# Reading a Nanobody Interface, One Swap at a Time

Our target is a stress-response A/B barrel domain-containing protein from Microbacteriaceae, and the sequence shown may be only one domain of it. The binder is a nanobody, a single antibody domain that reaches its target mainly through three loops, CDR1 to CDR3. Structures and outcomes alike are computed, not measured: each verdict reflects how confidently a structure prediction model places that variant against the target.

Target sequence: MAVRHIVSWKMNGETAEVRAHQATEIAEALRALPATVPGILALDVHLNELNAEANWDLVLVSDHADQAALDVYATHPDHLEVVALVKERSAGRAGVDFEV

Starting design: QVQLQESGGGLVQAGGSLRLSCAASGTSVSINAVGWYRQAPGKEREFVATIYRNGGTDYADSVKGRFTISRDNAKNTVYLQMNSLKPEDTAVYYCAVITLEGGLLGEPDVYWGQGTQVTVSS

Here is the predicted structure of the unmutated complex.
């Protein structure tokens, strides 16, 4: 059974412009992962476009072949580079994983 | 507190072999990903190999076919068998544990050992 992985992040920038730039950097890094990380069936990243004062800054929706593939994704060296970028830029994370 | 102790480094002639060990405490190698990284003088730390929770492995292209990562859950230890060593493999080798069970902000955390020197003479 495939696993759907959904993560939203709140950026820590002082202004909306800085937060949008931070989210764009993370989105670009995430979008590069399917080329090198095995077991990703789909990966989509969306930046928040509306209600900036209330909403968080970006969302990842990815599908993985199974829980083992999600584990590989989470700890893959290329993903860890993205994690480092996120840790410098994030003020919050919310994740939901479920089978599809 | 996660702690990692590397051993098995040393001086070896080109074409030789070494086996590195990484003994972990404060966490289990069976529930985390565990990897090896290396850093040569004047260069950035680079990925070498990872063993995942399910036992799957991944290798840098420069070491594929020569290096093998393995795990002994009973000893809570991960190994790097390094064969056909080249002078280019000379570096400090670091063990890394990558936690899957909630690091800072729910992202994985990485814990590093102190490193062990590998020197390959021609």
């Amino acid at each position: 059974m495939a696993v759907r992985h959904i993560v939203s992040w709140k950026m820590n920038g002082e202004t909306a412009e800085v937060r949008a730039h931070q989210a764009t950097e993370i989105a670009e890094a995430l979008r590069a992962l399917p080329a090198t990380v095995p077991g990703i069936l789909a990966l989509d990243v969306h930046l928040n476009e509306l209600n900036a004062e209330a909403n968080w800054d970006l969302v990842l929706v990815s599908d993985h072949a199974d829980q083992a593939a999600l584990d590989v994704y989470a700890t893959h060296p290329d993903h860890l580079e993205v994690v480092a970028l996120v840790k410098e830029r994030s003020a919050g994370r919310a994740g939901v994983d479920f089978e599809v | 507190q996660v702690q990692l102790q590397e051993s098995g480094g040393g001086l070896v002639q080109a074409g030789g072999s070494l086996r590195l060990s990484c003994a972990a405490s404060g966490t289990s190698v069976s529930i985390n990903a565990v990897g090896w990284y290396r850093q040569a003088p004047g260069k950035e730390r680079e990925f070498v190999a990872t063993i995942y929770r399910n036992g799957g492995t991944d290798y840098a292209d420069s070491v594929k076919g020569r290096f093998t990562i393995s795990r002994d859950n009973a000893k809570n230890t991960v190994y790097l068998q390094m064969n056909s060593l080249k002078p280019e493999d000379t570096a400090v080798y670091y063990c890394a544990v990558i936690t899957l069970e909630g690091g800072l902000l729910g992202e994985p955390d990485v814990y590093w050992g102190q490193g062990t020197q590998v020197t390959v003479s021609s």

How does the starting design sit? In the model, CDR3 does most of the work. Its I98, L100, P108 and V110 lie against a largely greasy patch that includes the target's T75, L80 and V83, while L105 rests on S90. Charge frames the patch: binder E107 pairs with target R93, binder D109 with target K87, and R53 in CDR2 with target D71. CDR2 also places Y52 on V72 and N54 on A68. A33 in CDR1 meets T75, and framework residue F47 covers P77.

This is our first baseline. Each variant is compared with the baseline of the moment and replaces it only if it is predicted to do better.

## L100M/L105F/E107K

All three swaps are in CDR3. L100 touches the target's D71 and T75, and L105 touches S90. E107 hydrogen-bonds to W9, lies along V83 and R93, and forms a salt bridge with R93. For binding to the target, is the L100M/L105F/E107K variant an upgrade or a downgrade?

Prediction: A downgrade. The model finds no placement it trusts, so there are no new contacts to read. A likely contributor is K107, which brings a positive charge to where E107 had paired with the positive R93. The three swaps can't be separated, and the baseline stays.

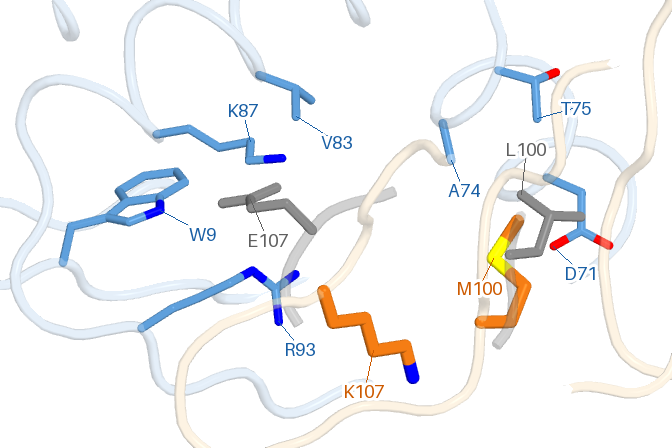
Close-up of L100M and E107K, with the old side chains in gray, the new ones in orange and target residues, including D71, T75, V83 and R93, in blue. The close-ups each come from a single predicted structure, whose polar contacts are dashed; the text follows the consensus of the predictions, so the two can differ.

## D58N/P108A

D58, in CDR2, makes only slight contact with the target's H76. P108, in CDR3, sits against L80 and V83, and its backbone hydrogen-bonds to K87. Indicate whether D58N/P108A raises, lowers, or preserves binding to the target.

Prediction: Lowers it. N58 still grazes H76, and A108 keeps the backbone hydrogen bond but loses the contact with L80 and V83. G106 gains a backbone hydrogen bond to R93, which evidently doesn't compensate. Alanine's smaller greasy surface probably explains part of the loss. The baseline stays.

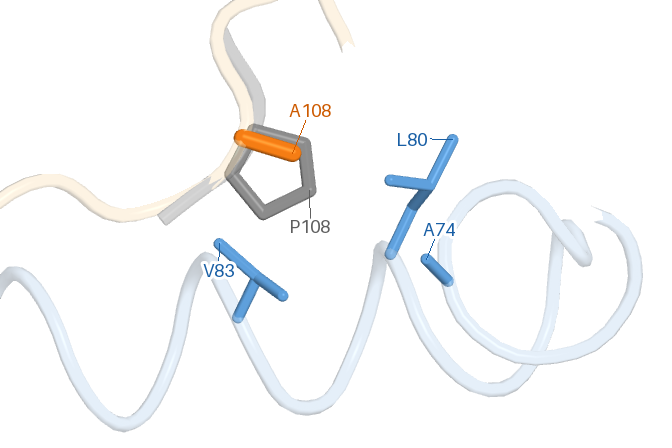
Close-up of P108A beside the target's A74, L80 and V83.

## G106A/P108R

G106 lies lightly near the target's R93. P108 is again the residue covering L80 and V83, with its backbone bonded to K87. If G106A/P108R were made, would binding to the target suffer?

Prediction: Yes, binding would suffer. R108 now lies against R93, and A106 has no lasting contact. Y52 gains D71, but L100 loses T75, and E107 loses both W9 and V83. Two positive charges side by side, R108 and R93, are a plausible reason. The baseline stays.

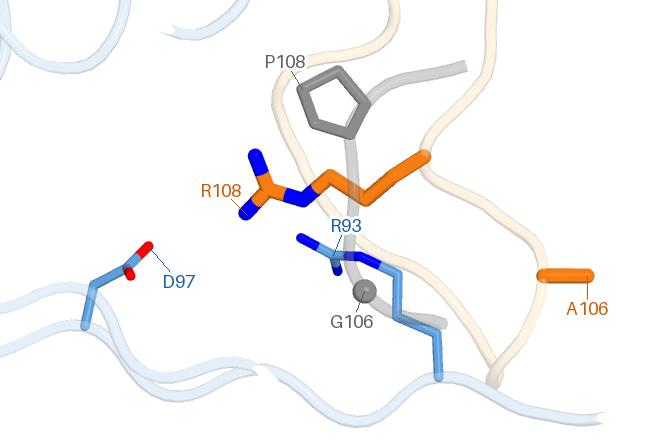
Close-up of G106A and P108R near the target's R93 and D97, with the old binder laid onto the new pose.

## N54F/L105H

N54, in CDR2, touches the target's A68, and L105, in CDR3, touches S90. Does the binder bind the target better with N54F/L105H?

Prediction: No, about the same. F54 keeps A68 and adds D71. The side chain of H105 hydrogen-bonds to the backbone of S90 and also reaches A91. Both residues find reasonable partners, yet the contacts don't show why this brings no net gain. The baseline stays.

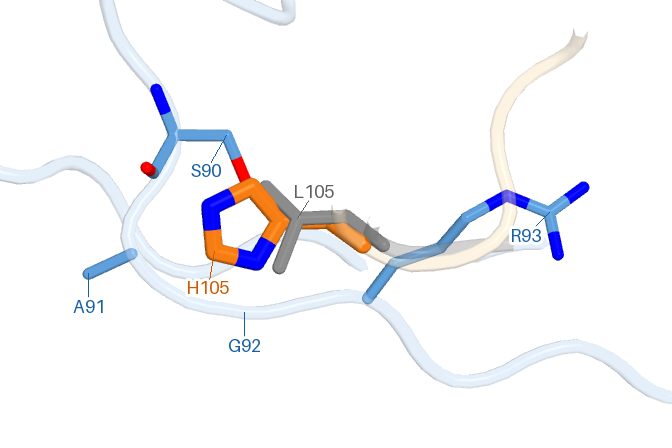
Close-up of L105H beside the target's S90, A91, G92 and R93.

## Y52F/L100K

Y52, in CDR2, leans on the target's V72, and L100, in CDR3, on D71 and T75. For binding to the target, is the Y52F/L100K variant an upgrade or a downgrade?

Prediction: A downgrade, and a large one. The model no longer settles on a placement. Y52F removes only a hydroxyl, while L100K trades a greasy side chain for a charged one. The second is the bigger chemical change and perhaps the costlier, though nearby D71 carries the opposite charge, so the case is not closed. The baseline stays.

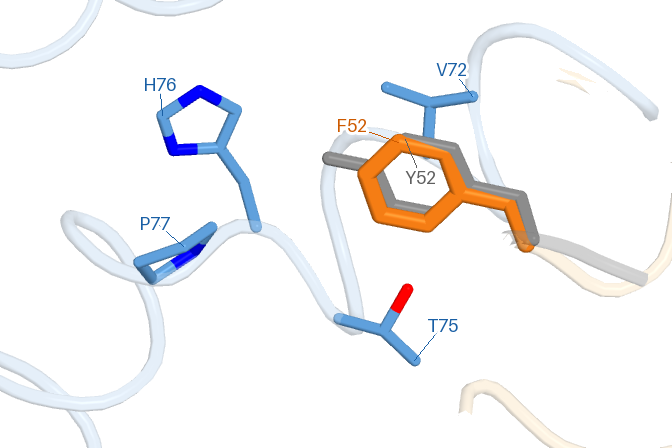
Close-up of Y52F near the target's V72, T75, H76 and P77, with the variant laid onto the earlier design's pose.

## N54D/G106E

N54 touches the target's A68, and G106 lies lightly near R93. Indicate whether N54D/G106E raises, lowers, or preserves binding to the target.

Prediction: Preserves it. D54 has a looser hold on A68, and E106 makes only slight contact with R93. One might expect a glutamate to pair with an arginine, but the model shows no salt bridge here. With so little contact changed, a level result is unsurprising. The baseline stays.

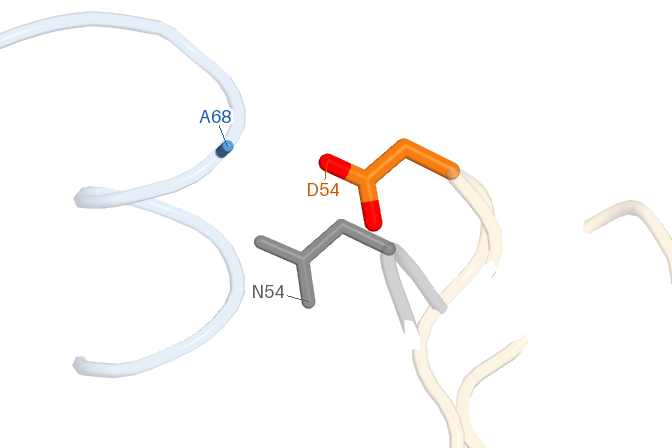
Close-up of N54D beside the target's A68.

## I98K/P108W

Both swaps are in CDR3. I98 sits on the target's T75 and L80, and P108 covers L80 and V83 while its backbone bonds to K87. If I98K/P108W were made, would binding to the target suffer?

Prediction: Yes, binding would suffer badly. No trusted placement remains. K98 puts a charge where a greasy side chain had met L80, and W108 is far bulkier than proline; either could plausibly contribute, and nothing here separates them. The baseline stays.

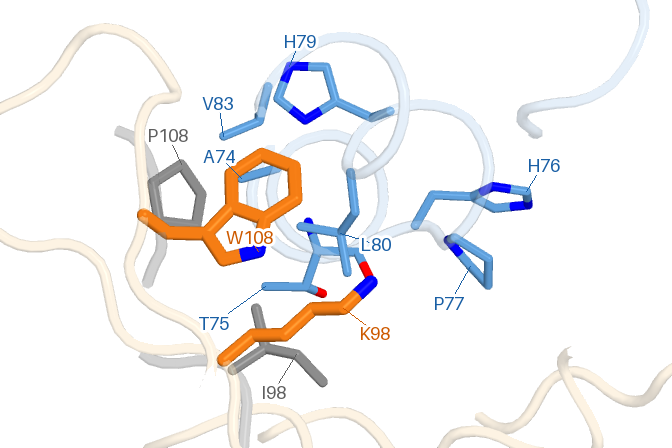
Close-up of I98K and P108W near the target's T75, L80 and V83, with the variant laid onto the earlier design's pose.

## A33S/G106L

A33, in CDR1, rests on the target's T75, and G106, in CDR3, lies lightly near R93. Does the binder bind the target better with A33S/G106L?

Prediction: Yes, better. S33 keeps its contact with T75 and adds a hydrogen bond to it. L106 reaches H5, and Y52 gains H76, while E107 loses W9 and V83 but holds its salt bridge with R93. A likely reason is that leucine offers a greasy side chain where glycine has none, though S33 may share the credit. Both swaps carry forward into the new baseline.

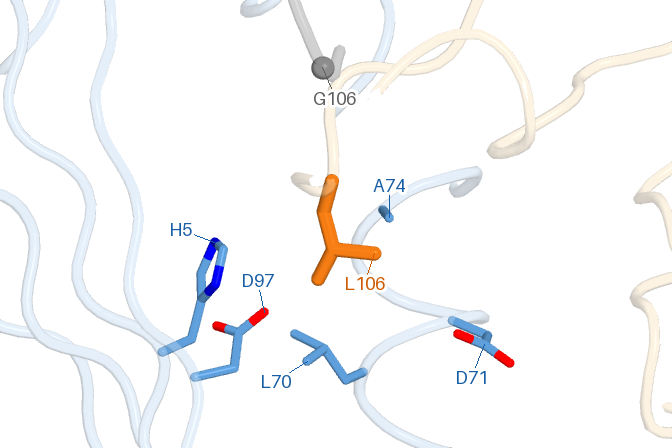
Close-up of G106L near the target's H5, L70, D71, A74 and D97, with the old binder laid onto the new pose.

## L100F/E107S

L100 touches the target's D71 and T75. E107 lies along R93 and forms a salt bridge with it. For binding to the target, is the L100F/E107S variant an upgrade or a downgrade?

Prediction: A downgrade, again a large one. The model can't place this variant with confidence. S107 cannot replace glutamate's charge, and F100 is bulkier than leucine, but without a reliable pose the contacts don't explain the size of the drop. The baseline stays.

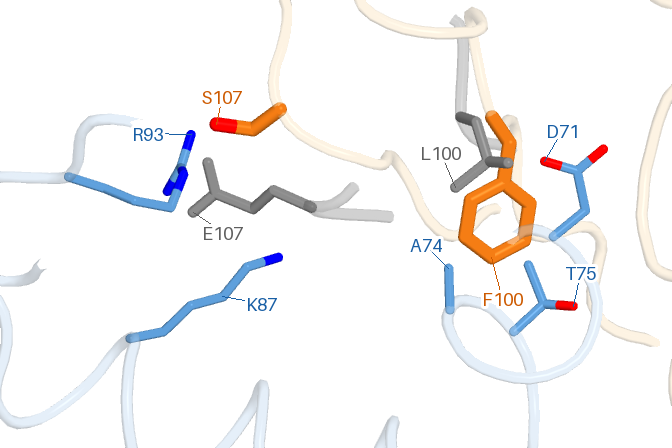
Close-up of L100F and E107S near the target's D71, T75 and R93, with the variant laid onto the earlier design's pose.

## S33K/L105E

S33 hydrogen-bonds to the target's T75 and rests on it. L105, in this baseline, has only slight contact with R93. Indicate whether S33K/L105E raises, lowers, or preserves binding to the target.

Prediction: Lowers it, by a large margin. No dependable pose survives. E105 has the opposite charge to R93, yet that doesn't rescue the variant. K33, long and charged where a small residue had fitted against T75, is a reasonable suspect, though not a proven one. The baseline stays.

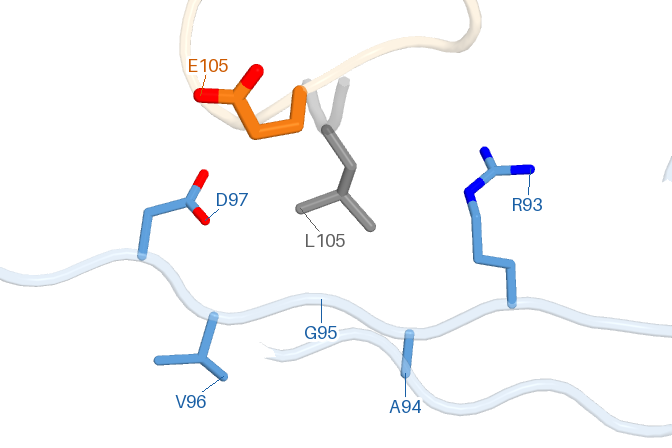
Close-up of L105E near the target's R93, A94, G95, V96 and D97, with the variant laid onto the earlier design's pose.

## E107S/P108V

E107 still has its salt bridge with the target's R93, and P108 sits on L80 and V83. If E107S/P108V were made, would binding to the target suffer?

Prediction: No, binding would actually improve. The whole pose shifts. V108 meets A74 and V83, L105 gains A91 and G92, and L106 trades H5 for V83. S107 makes only light contact with H79, V83 and R93, and D109 loses its salt bridge with K87. Greasy contact gained across CDR3 probably outweighs the charge pairs lost. The two swaps aren't separated, and both carry forward.

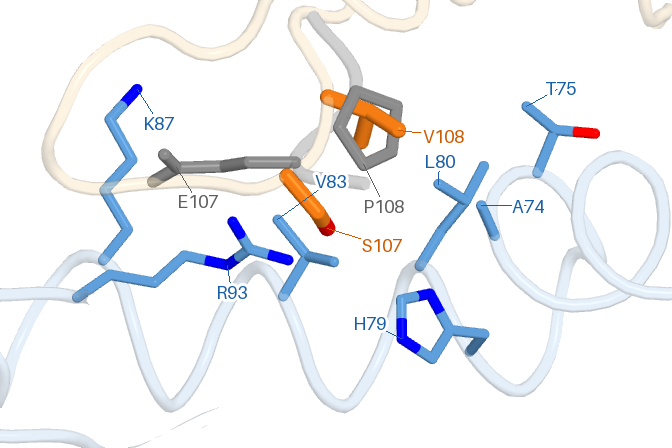
Close-up of E107S and P108V near the target's A74, H79, V83, K87 and R93.

## L100F/V110I

L100 touches the target's D71 and T75, and V110, near the end of CDR3, makes slight contact with L80. Does the binder bind the target better with L100F/V110I?

Prediction: No, about the same. F100 keeps D71 and T75 and adds A74, and I110 sits more firmly on L80. Both new side chains are greasy, like the old ones, which may be why they are tolerated; the added contact brings no predicted gain. The baseline stays.

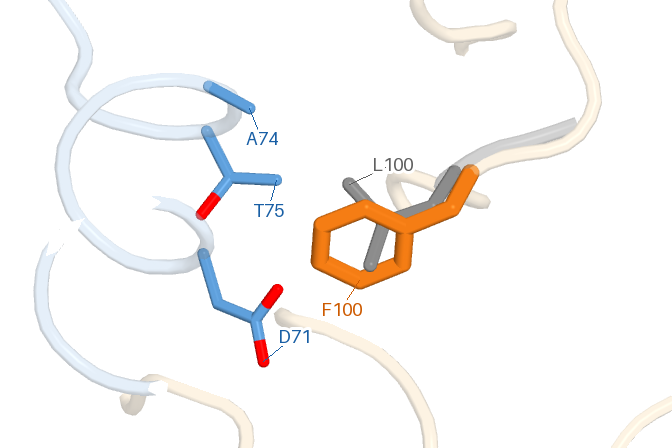
Close-up of L100F beside the target's D71, A74 and T75.

## N54L/S107R

N54 makes slight contact with the target's A68 and V72, and S107 with H79, V83 and R93. For binding to the target, is the N54L/S107R variant an upgrade or a downgrade?

Prediction: A downgrade, and a large one. L54 sits more firmly on A68, and V110 gains L80, but R107 keeps only a light touch on R93. Placing one positive charge near another is the likelier problem, though N54L is not cleared. The baseline stays.

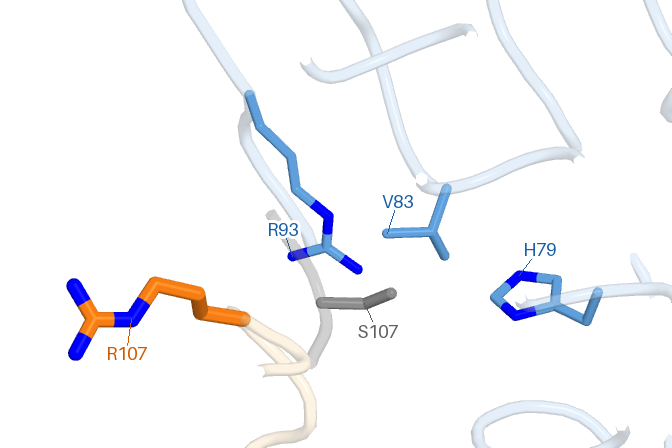
Close-up of S107R near the target's H79, V83 and R93.

## D58N/L104I/L105K

D58 lightly meets the target's H76. L104 and R93 share a hydrogen bond between their backbones, and L105 rests on A91 and G92. Indicate whether D58N/L104I/L105K raises, lowers, or preserves binding to the target.

Prediction: Lowers it, by a large margin. The model gives no trustworthy placement. L105K looks the most disruptive, since it swaps a greasy side chain for a positive one near R93, but three changes arrive together. The baseline stays.

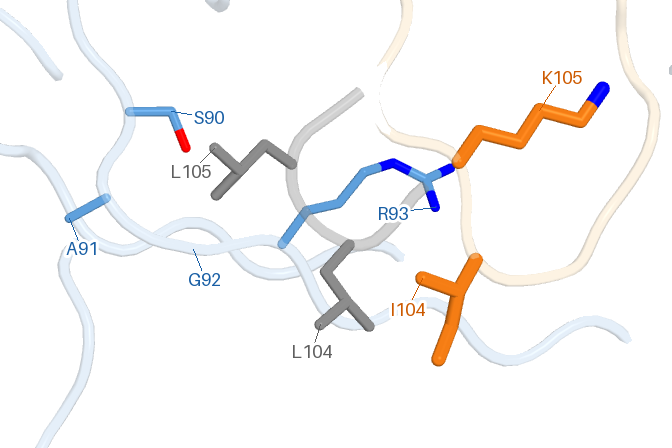
Close-up of L104I and L105K near the target's S90, A91, G92 and R93, with the variant laid onto the earlier design's pose.

## Y52L/S107D

Y52 leans on the target's V72 and H76, and S107 makes light contact with H79, V83 and R93. If Y52L/S107D were made, would binding to the target suffer?

Prediction: Yes, binding would suffer badly. The pose can't be trusted. D107 is negative near the positive R93, yet the variant fails. L52 is greasy but lacks tyrosine's aromatic ring and hydroxyl, which may matter here. The baseline stays.

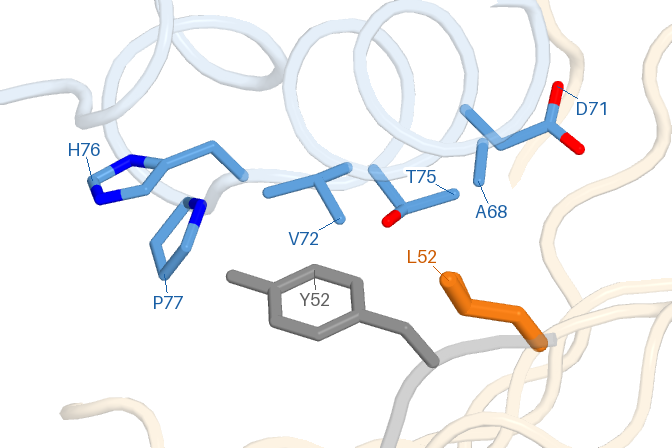
Close-up of Y52L near the target's A68, D71, V72, T75, H76 and P77.

## S33A/L104F/V110I

S33 hydrogen-bonds to the target's T75 and rests on it. L104 shares its backbone hydrogen bond with R93, and V110 lightly meets L80. Does the binder bind the target better with S33A/L104F/V110I?

Prediction: Yes, better. A33 keeps T75 without the hydrogen bond, F104 covers G92 while the backbone bond to R93 disappears, and I110 sits firmly on L80. The larger greasy side chains at 104 and 110 probably help, though their shares are unknown. All three swaps carry forward.

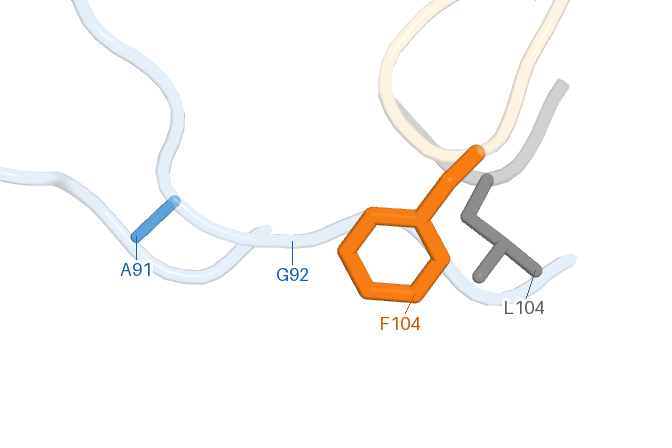
Close-up of L104F beside the target's A91 and G92.

## Y52E/L105I/L106K

Y52 leans on the target's V72 and H76, L105 on A91 and G92, and L106 on V83, V86 and K87. For binding to the target, is the Y52E/L105I/L106K variant an upgrade or a downgrade?

Prediction: A downgrade, and a large one. No reliable placement emerges. Two charged residues replace side chains that had met greasy neighbors, and K106 would also sit near the positive K87. That is a sensible explanation, but not an isolated one. The baseline stays.

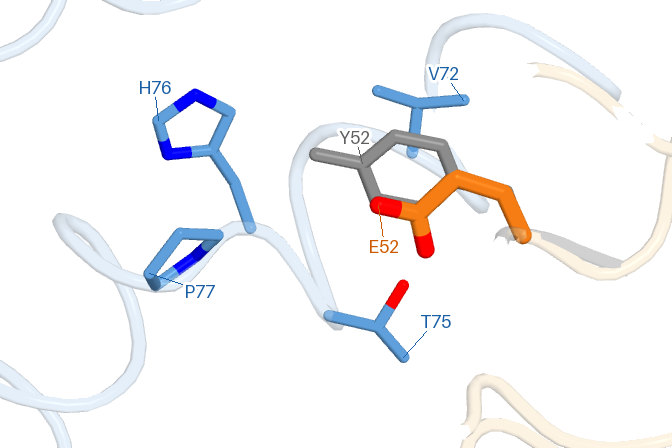
Close-up of Y52E near the target's V72, T75, H76 and P77, with the variant laid onto the earlier design's pose.

## The Final Design

The last baseline is the overall best, predicted to be far better than the start. It differs by L104F, G106L, E107S, P108V and V110I; position 33 is back to alanine.

Final design: QVQLQESGGGLVQAGGSLRLSCAASGTSVSINAVGWYRQAPGKEREFVATIYRNGGTDYADSVKGRFTISRDNAKNTVYLQMNSLKPEDTAVYYCAVITLEGGFLLSVDIYWGQGTQVTVSS

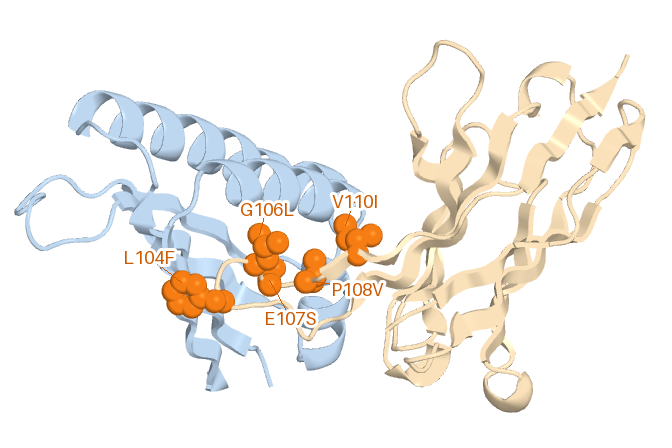
The whole final complex, with the target in pale blue, the binder in pale orange and the side chains that differ from the start as orange spheres.

## What This Target Wants from a Binder

The predictions favor a greasy CDR3 laid across the target's helical residues A74, T75, L80, V83 and V86 and the neighboring strand residues A91 and G92. I98, L100, F104, L105, L106, V108 and I110 carry that surface. At 100, phenylalanine holds level in one pairing, while lysine appears only in a large loss. At 105, histidine is tolerated in one pairing, but lysine and glutamate appear only in large losses. At 108, valine belongs to an improvement, while alanine, arginine and tryptophan all appear in losses.

Around that core, the predictions favor keeping Y52, since phenylalanine, leucine and glutamate each appear in a large loss, always with other swaps. They favor a small residue at 33, where alanine and serine both serve. R53, paired with target D71, and F47, on target P77, are never changed, so their importance is untested. Position 54 looks more forgiving: phenylalanine and aspartate both hold level in their pairings.

What to avoid? Chiefly, positive charge near target R93: lysine or arginine at 107, and arginine at 108, appear only in losses. Serine at 107 appears in both a large loss and an improvement, so its value seems to depend on its neighbors. Because every variant combines swaps, these are leanings to test one at a time, and whether any of these designs really binds remains unknown.